# Interface substitutions in a minibinder against a Bacillota DUF2383 protein

The starting design is a 63-residue, three-helix minibinder that lies against a largely helical surface of a DUF2383 domain-containing protein from Bacillota. All structures and binding effects described here are computed, and none has been measured.

Target sequence: MAHTDTVELLRECDAGTKMAVASIAEVLDKVHDAKLKNLLTESKEQHEKLGNAAHSQLKTLGSNEKDPSRIAKSMSWMKTNWKLGMNDTDGTVADLMTDGCNMGVKSLNKYLNQYGGADNTAKGICKELIFAEDHLRMDLREYL

Starting binder: NLEEIREYIIYLFLYLAFAEDKEEPIKKFNDFVEEMKKASPEIKKAITEIFDELHIEAFELFN

Computed backbone of the complex, before any changes:
Amino acid sequence: MAHTDTVELLRECDAGTKMAVASIAEVLDKVHDAKLKNLLTESKEQHEKLGNAAHSQLKTLGSNEKDPSRIAKSMSWMKTNWKLGMNDTDGTVADLMTDGCNMGVKSLNKYLNQYGGADNTAKGICKELIFAEDHLRMDLREYL
Amino acid sequence: NLEEIREYIIYLFLYLAFAEDKEEPIKKFNDFVEEMKKASPEIKKAITEIFDELHIEAFELFN
Repeated sequence: MAHTDTVELLRECDAGTKMAVASIAEVLDKVHDAKLKNLLTESKEQHEKLGNAAHSQLKTLGSNEKDPSRIAKSMSWMKTNWKLGMNDTDGTVADLMTDGCNMGVKSLNKYLNQYGGADNTAKGICKELIFAEDHLRMDLREYL
Repeated sequence: NLEEIREYIIYLFLYLAFAEDKEEPIKKFNDFVEEMKKASPEIKKAITEIFDELHIEAFELFN
């Protein structure tokens, strides 16, 4: 139903922003190039803003936020630390972040379709998040 | 062998995900990384592929 779709879409957006913020935070101190560090910092801030918007809407609807799964977080952490442990370069950071952006865009579009009854505010937040992921992916291209 | 390595990665993955105290699973993972730095390039590539595959599966199953 429309209310259920709105809540579920916002919960997935909130979980997605938390995962993105955590993933960026994990690699920031390992980035060598200042421009790359700045664009990741700006993307982290944008994900925080979109997460706050999703959280605010969930509170208005009397619903709880969704944390990323323990399993997804654990596997992301292990993959990141394996790849950086093998090759500690900005190219590795860009590769990891690009994978995250692609997976994020795929899942967010799936949620947009699955929760097609969501209100325009929730859909707007989701679309802004998809745009933020695509923007970051494009900025990462020169570091691959 | 690679099957034993895959099983150990899955073990570490679950241990890290569900342990209340993350110190021991993180230590075991770091020890694993240091040991595998000594492995052949072929084995390192296979391990990277295992992590890539498991990451996608974990993300799709729990998102």

Binder helix 1 covers the target from Arg70 to Met78, and helix 2 meets target Trp77, Trp82 and Met86. Helix 3 runs past target Met75, Trp82 and Met103 and forms salt bridges with target Lys79, Lys83 and Lys106. Each round makes substitutions in the reference, the best binder so far.

## Round 1: Lys37Leu and Glu60Asp

Binder Lys37 rests against target Met86, and binder Glu60 pairs with target Lys106. Changing both is predicted to be neutral, so the reference stands. Leu37 additionally reaches target Trp82 and Gly85, and Asp60 keeps the salt bridge. Other binder contacts with that tryptophan are both gained and lost, perhaps cancelling out.

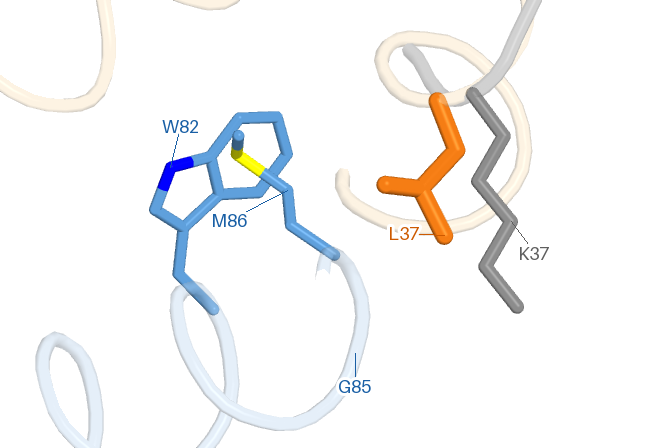
Lys37Leu beside target Trp82, Gly85 and Met86, with the old side chain gray, the new one orange and target residues blue. In every panel, a dashed line is a polar contact in that particular model; the discussion ignores those that don't recur across predictions.

## Round 2: Val33Trp and Phe51Ile

Binder Val33 grazes target Trp82 and Met86, while binder Phe51 sits among target Met75, Met78, Lys79 and Trp82. The predicted effect is negative, and the pair is dropped. Trp33 lies against target Trp82, but binder positions 51 and 16 both lose target Met78. The shorter, branched isoleucine may underfill this site, although either substitution could be responsible.

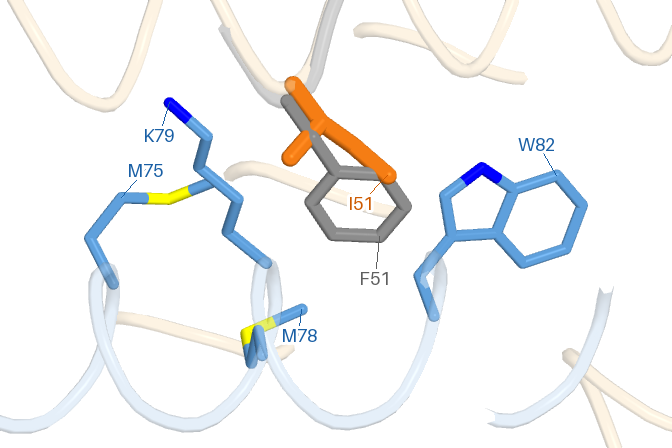
Phe51Ile among target Met75, Met78, Lys79 and Trp82.

## Round 3: Phe29Ser and Phe51Leu

Binder Phe29 touches target Trp77 and Asn81 and shares target Met78 and Trp82 with binder Phe51. Replacing both rings is expected to hurt, leaving the reference unchanged. Ser29 keeps target Trp77 and hydrogen-bonds to target Trp82, but neither new residue reaches target Met78. Reduced hydrophobic cover is a plausible cause.

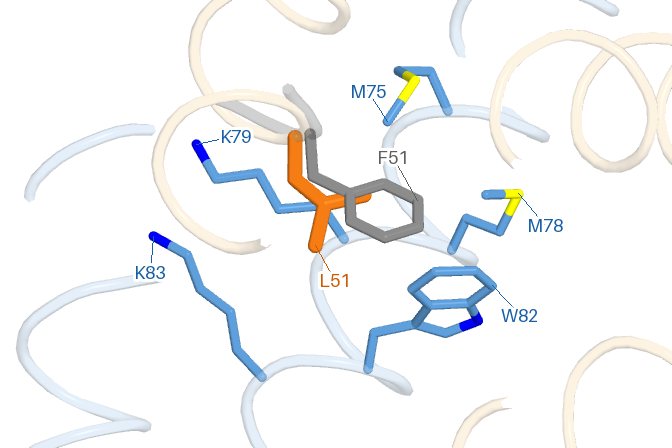
Phe51Leu with target Met75, Met78, Lys79, Trp82 and Lys83.

## Round 4: Phe18Tyr

Binder Phe18, in helix 1, leans on target Arg70 and Ile71. The modelled interface holds steady, and the substitution is not adopted. Tyrosine keeps the same partners, suggesting that its hydroxyl adds little.

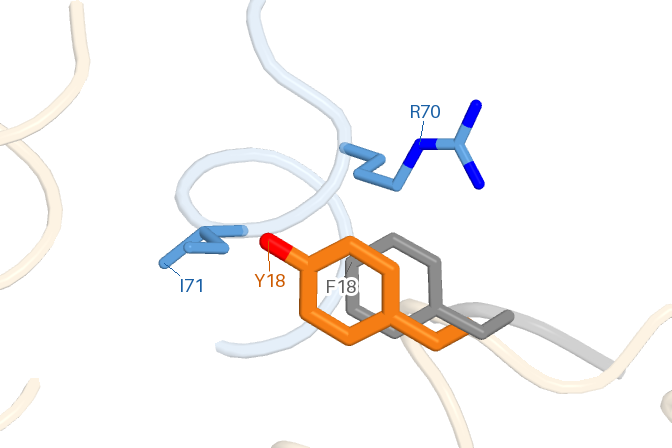
Phe18Tyr next to target Arg70 and Ile71.

## Round 5: Lys37Ser and His55Asn

Binder Lys37 contacts target Met86; binder His55 touches target Met75, Ser76 and Met103 and hydrogen-bonds to target Lys79. The pair is predicted to be beneficial and enters the reference. Ser37 only brushes its partner, while Asn55 retains target Met75 and the hydrogen bond. Binder Leu14 and Lys44 gain target Ile71 and Trp82, respectively. Smaller side chains may let the helices settle better, but this round cannot apportion the gain.

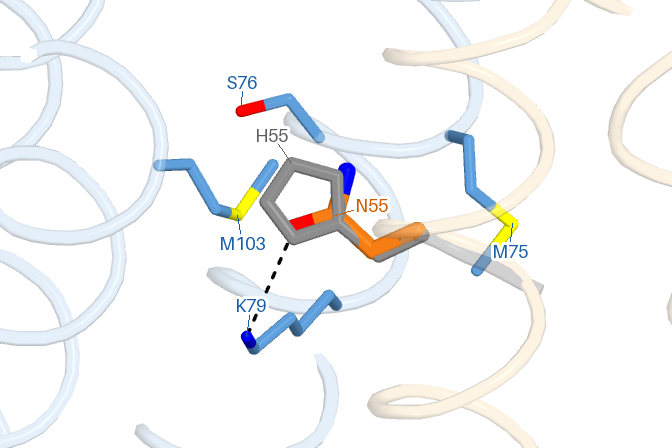
His55Asn with target Met75, Ser76, Lys79 and Met103.

## Round 6: Leu16Met and Phe51Met

Binder Leu16 now touches target Ser74 and Trp77, and binder Phe51 still lies among target Met75, Met78, Lys79 and Trp82. The modelled interface improves, and both methionines are carried forward. Met16 adds target Met78, and Met51 keeps all the phenylalanine's partners. A flexible, unbranched chain at 51 apparently reaches where isoleucine and leucine do not, though neither substitution is tested alone.

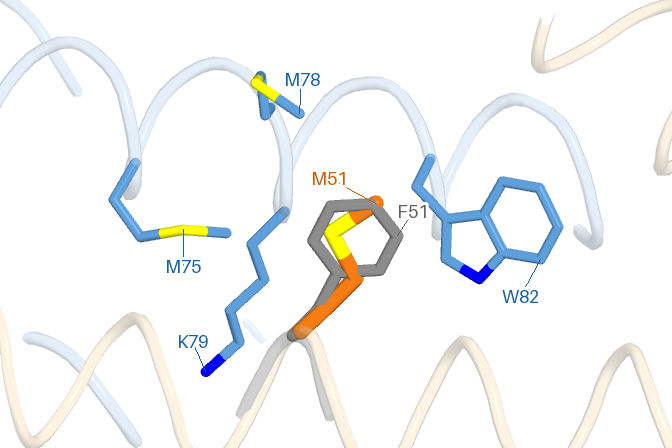
Phe51Met among target Met75, Met78, Lys79 and Trp82.

## Round 7: Ile47Val and Ile56Asp

Binder Ile47 abuts target Trp82, whereas binder Ile56 scarcely reaches target Met103. The predicted effect is strongly negative, and neither is kept. Both positions retain their contacts, but binder Phe13, Leu14 and Lys44 lose packing against the target. Trimming one hydrophobic residue and charging another may unsettle helix 3; the direct contacts do not explain so large a loss.

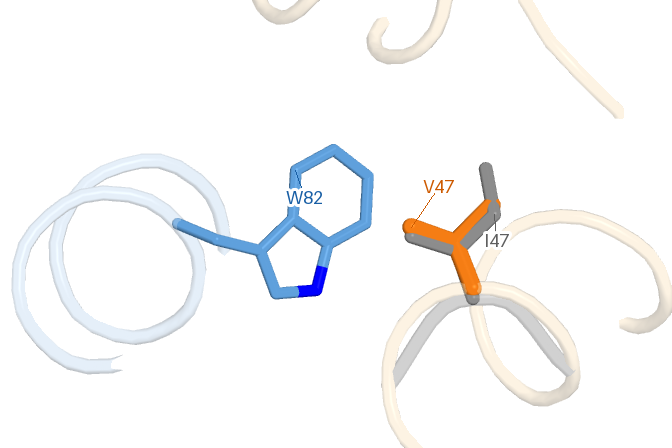
Ile47Val beside target Trp82.

## Round 8: Asn30Phe

Binder Asn30, in helix 2, makes no consistent contact with the target. Phenylalanine here is predicted to be deleterious and is discarded. The ring meets target Trp77 and Asn81, while binder Phe13 loses its packing against target Ser74. Added bulk may therefore displace an existing fit.

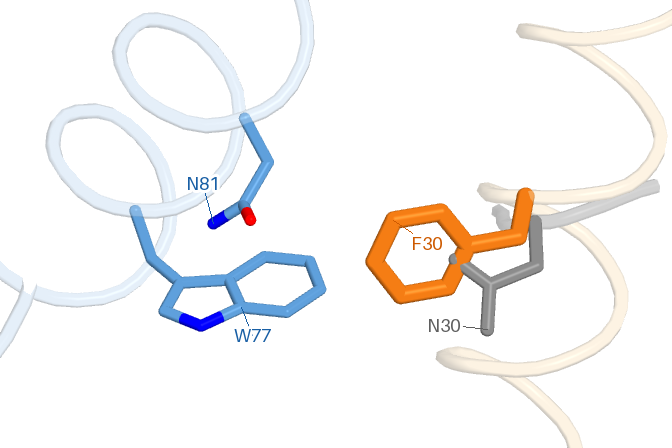
Asn30Phe near target Trp77 and Asn81.

## Round 9: Ile47Ser and Phe62Leu

Binder Ile47 contacts target Trp82; binder Phe62 touches target Ile71 and has a backbone hydrogen bond with target Ser69. The modelled interface deteriorates sharply, so the reference stays. Ser47 still meets the tryptophan, and Leu62 adds target Ala72 but loses the hydrogen bond. Helix 1 contacts also rearrange. Serine probably suits the hydrophobic surroundings poorly, although its share of the loss is unknown.

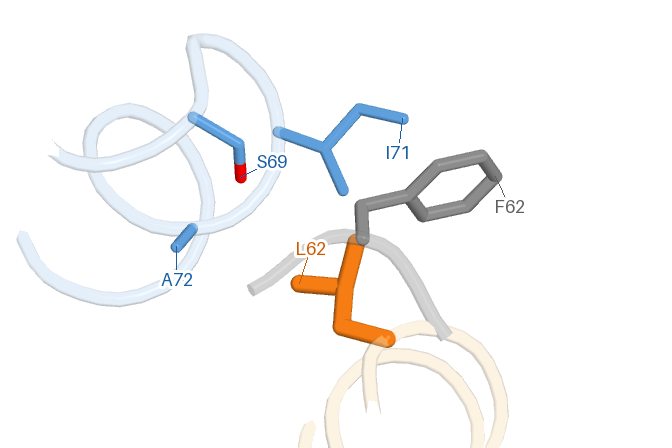
Phe62Leu with target Ser69, Ile71 and Ala72.

## Round 10: Ala39Leu and Asn55Asp

Binder Ala39 lies in a loop without a lasting target contact, and binder Asn55 adjoins target Lys79. Together the substitutions are expected neither to help nor to hurt, and are set aside. Leu39 stays off the target, while Asp55 forms a salt bridge with the lysine. The cost of stripping water from the charges may offset their attraction.

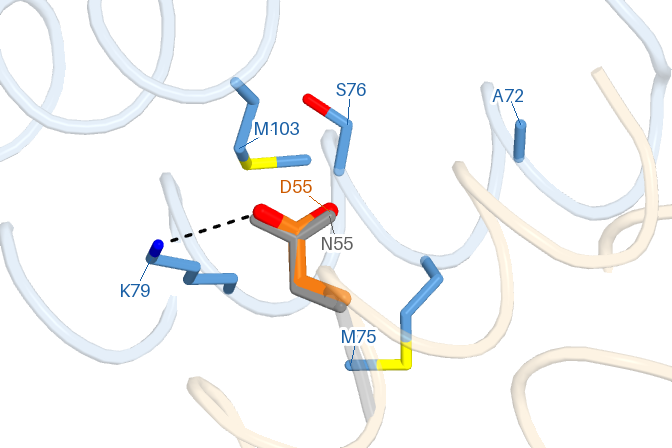
Asn55Asp with target Ala72, Met75, Ser76, Lys79 and Met103.

## Round 11: Asp52Gln and Ala58Gln

Binder Asp52 forms salt bridges with target Lys79 and Lys83, despite the nearby negative charge of target Asp99. Binder Ala58 fits against target Ile71 and Met75. This pair is expected to hurt badly and is rejected. Gln52 only skims the lysines, and Gln58 has no stable target contact. Lost charge pairing and crowding at the alanine site could both contribute.

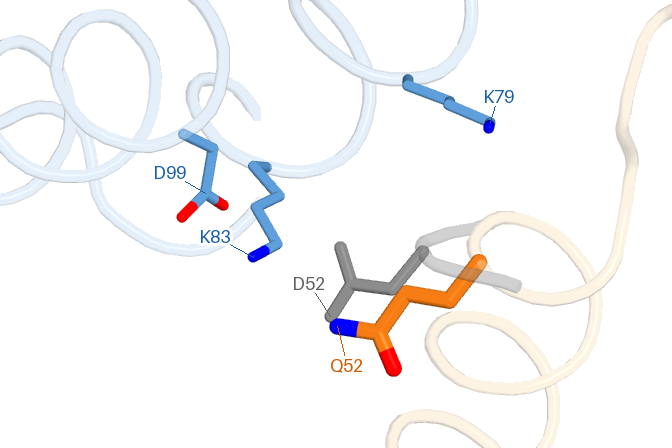
Asp52Gln near target Lys79, Lys83 and Asp99.

## Round 12: Met36Leu and Asn63Thr

Binder Met36 touches target Trp82, and the binder's terminal Asn63 makes a backbone hydrogen bond with target Tyr111. The predicted effect is negligible, and the reference is retained. Both interactions survive, probably because leucine is also hydrophobic and a backbone bond depends little on the side chain.

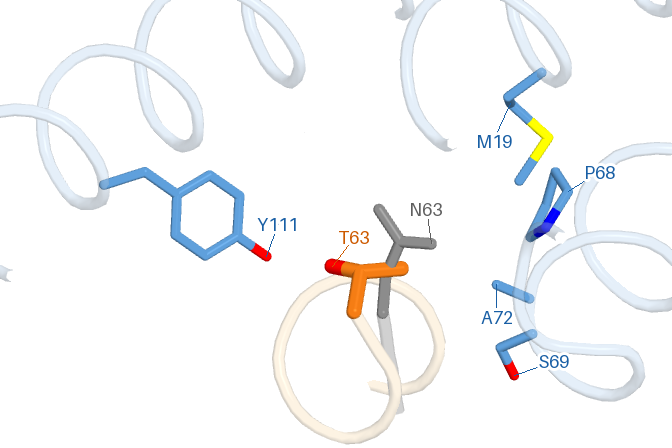
Asn63Thr with target Met19, Pro68, Ser69, Ala72 and Tyr111.

## Round 13: Ile47Met

Binder Ile47, in helix 3, flanks target Trp82. With methionine the modelled interface deteriorates, so isoleucine stays. Met47 still touches the tryptophan, but binder Phe29 and Phe32 no longer do. Isoleucine's particular shape may organize this cluster, consistent with the losses in the variants carrying valine and serine.

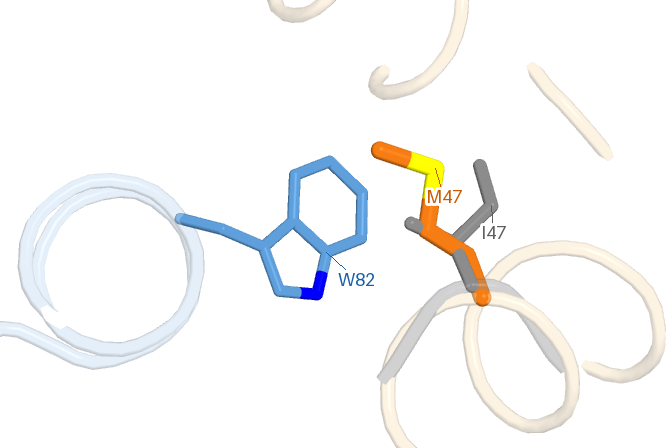
Ile47Met beside target Trp82.

## Round 14: Asp52Asn and Leu54Tyr

Binder Asp52 pairs with target Lys79 and Lys83, and binder Leu54 lies against target Met75. The combination is predicted to be severely deleterious and is dropped. The variant cannot be placed reliably on the target, so its contacts are unknown. Removing the charge may matter, as in round 11, but so may the bulkier tyrosine.

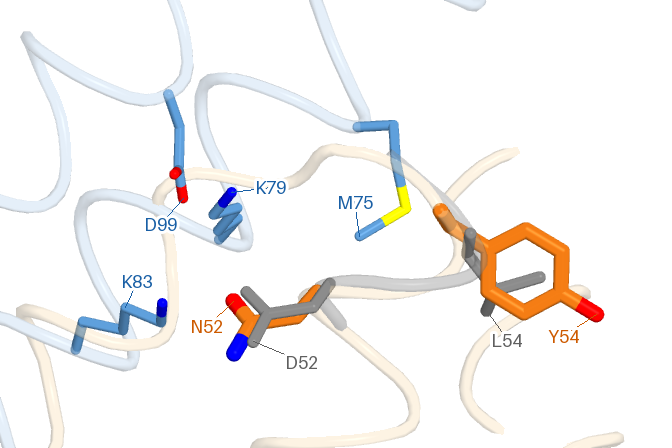
Leu54Tyr and Asp52Asn laid onto the earlier design's pose, with target Met75, Lys79, Lys83 and Asp99.

## Round 15: Phe13Met

Binder Phe13 contacts target Ile71, Ser74, Met75 and Met78, with a backbone hydrogen bond to the serine. The predicted effect is positive, and this variant becomes the reference. Met13 gives up packing against the serine but keeps everything else. Binder Ile9 gains target Met75, and binder Val33 gains target Trp82, suggesting that a flexible chain lets other residues approach more closely than the rigid ring does.

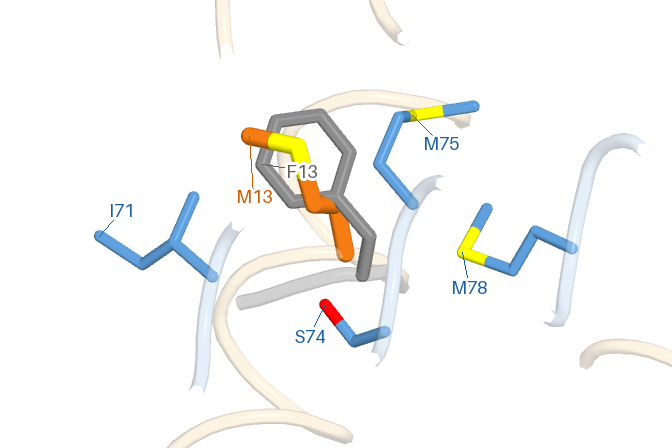
Phe13Met among target Ile71, Ser74, Met75 and Met78.

## Round 16: Ile43Glu

Binder Ile43, in helix 3, has no regular partner on the target. Glutamate is predicted to be neutral and is not retained. It also stays out of the interface, which probably explains the tolerance for a charge.

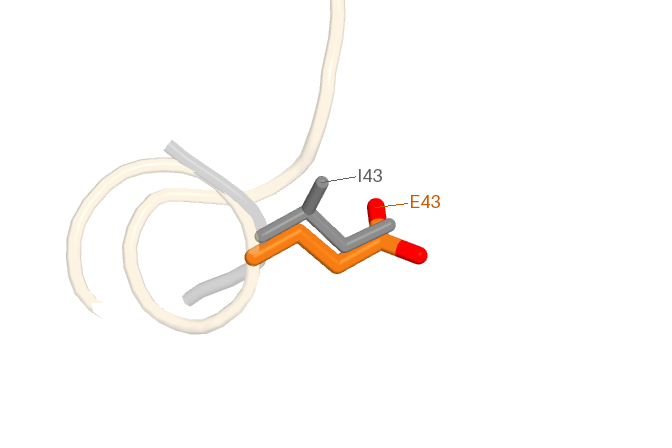
Ile43Glu, with no target residue near enough to draw.

## Round 17: Ser37Lys and Ile43Glu

Binder Ser37 lightly touches target Met86, and binder Ile43 lies outside the interface. The modelled interface is about as good as before, so the reference stands. Lys37 regains fuller contact with the methionine, while binder Lys44 loses target Trp82. Since Ile43Glu alone is neutral, this hints that His55Asn supplies the gain in round 5, albeit in a different background.

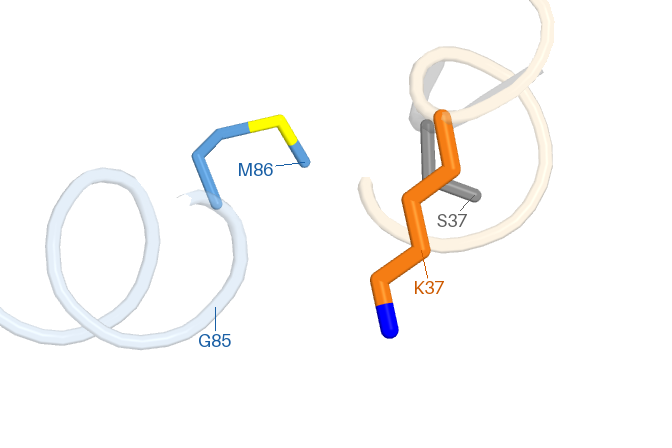
Ser37Lys near target Gly85 and Met86.

## The best design and what the target wants

Final binder: NLEEIREYIIYLMLYMAFAEDKEEPIKKFNDFVEEMSKASPEIKKAITEIMDELNIEAFELFN

The best design comes from round 15 and carries Phe13Met, Leu16Met, Lys37Ser, Phe51Met and His55Asn. It is predicted to be far better than the start, with a confidently modelled interface.

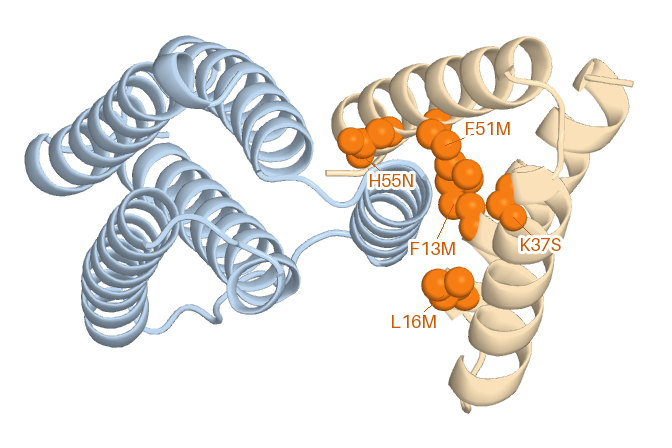
The final complex, with the target pale blue, the binder pale orange and side chains that differ from the start as orange spheres.

The predictions favor flexible hydrophobic side chains over target Ile71, Met75 and Met78: methionine at binder position 13 and, as a pair, at 16 and 51. Around target Trp77 and Trp82, they favor keeping binder Ile47 and probably Phe29. Beside the target's Lys79 and Lys83, they favor aspartate at binder position 52 and a compact polar residue, asparagine or aspartate, at 55. Binder Leu54, Ala58 and Phe62 are also worth keeping, although, like Phe29 and Asp52, they are tested only in pairs. Binder positions 18, 36, 37, 39, 43, 60 and 63 tolerate the substitutions tried.

The predictions disfavor reshaping binder Ile47 or adding phenylalanine at 30, along with the combinations that neutralize Asp52 or put a branched aliphatic residue at 51. An extra contact or salt bridge is not in itself expected to help; the favored substitutions preserve the charge pairing and let other binder residues gain contact with the target.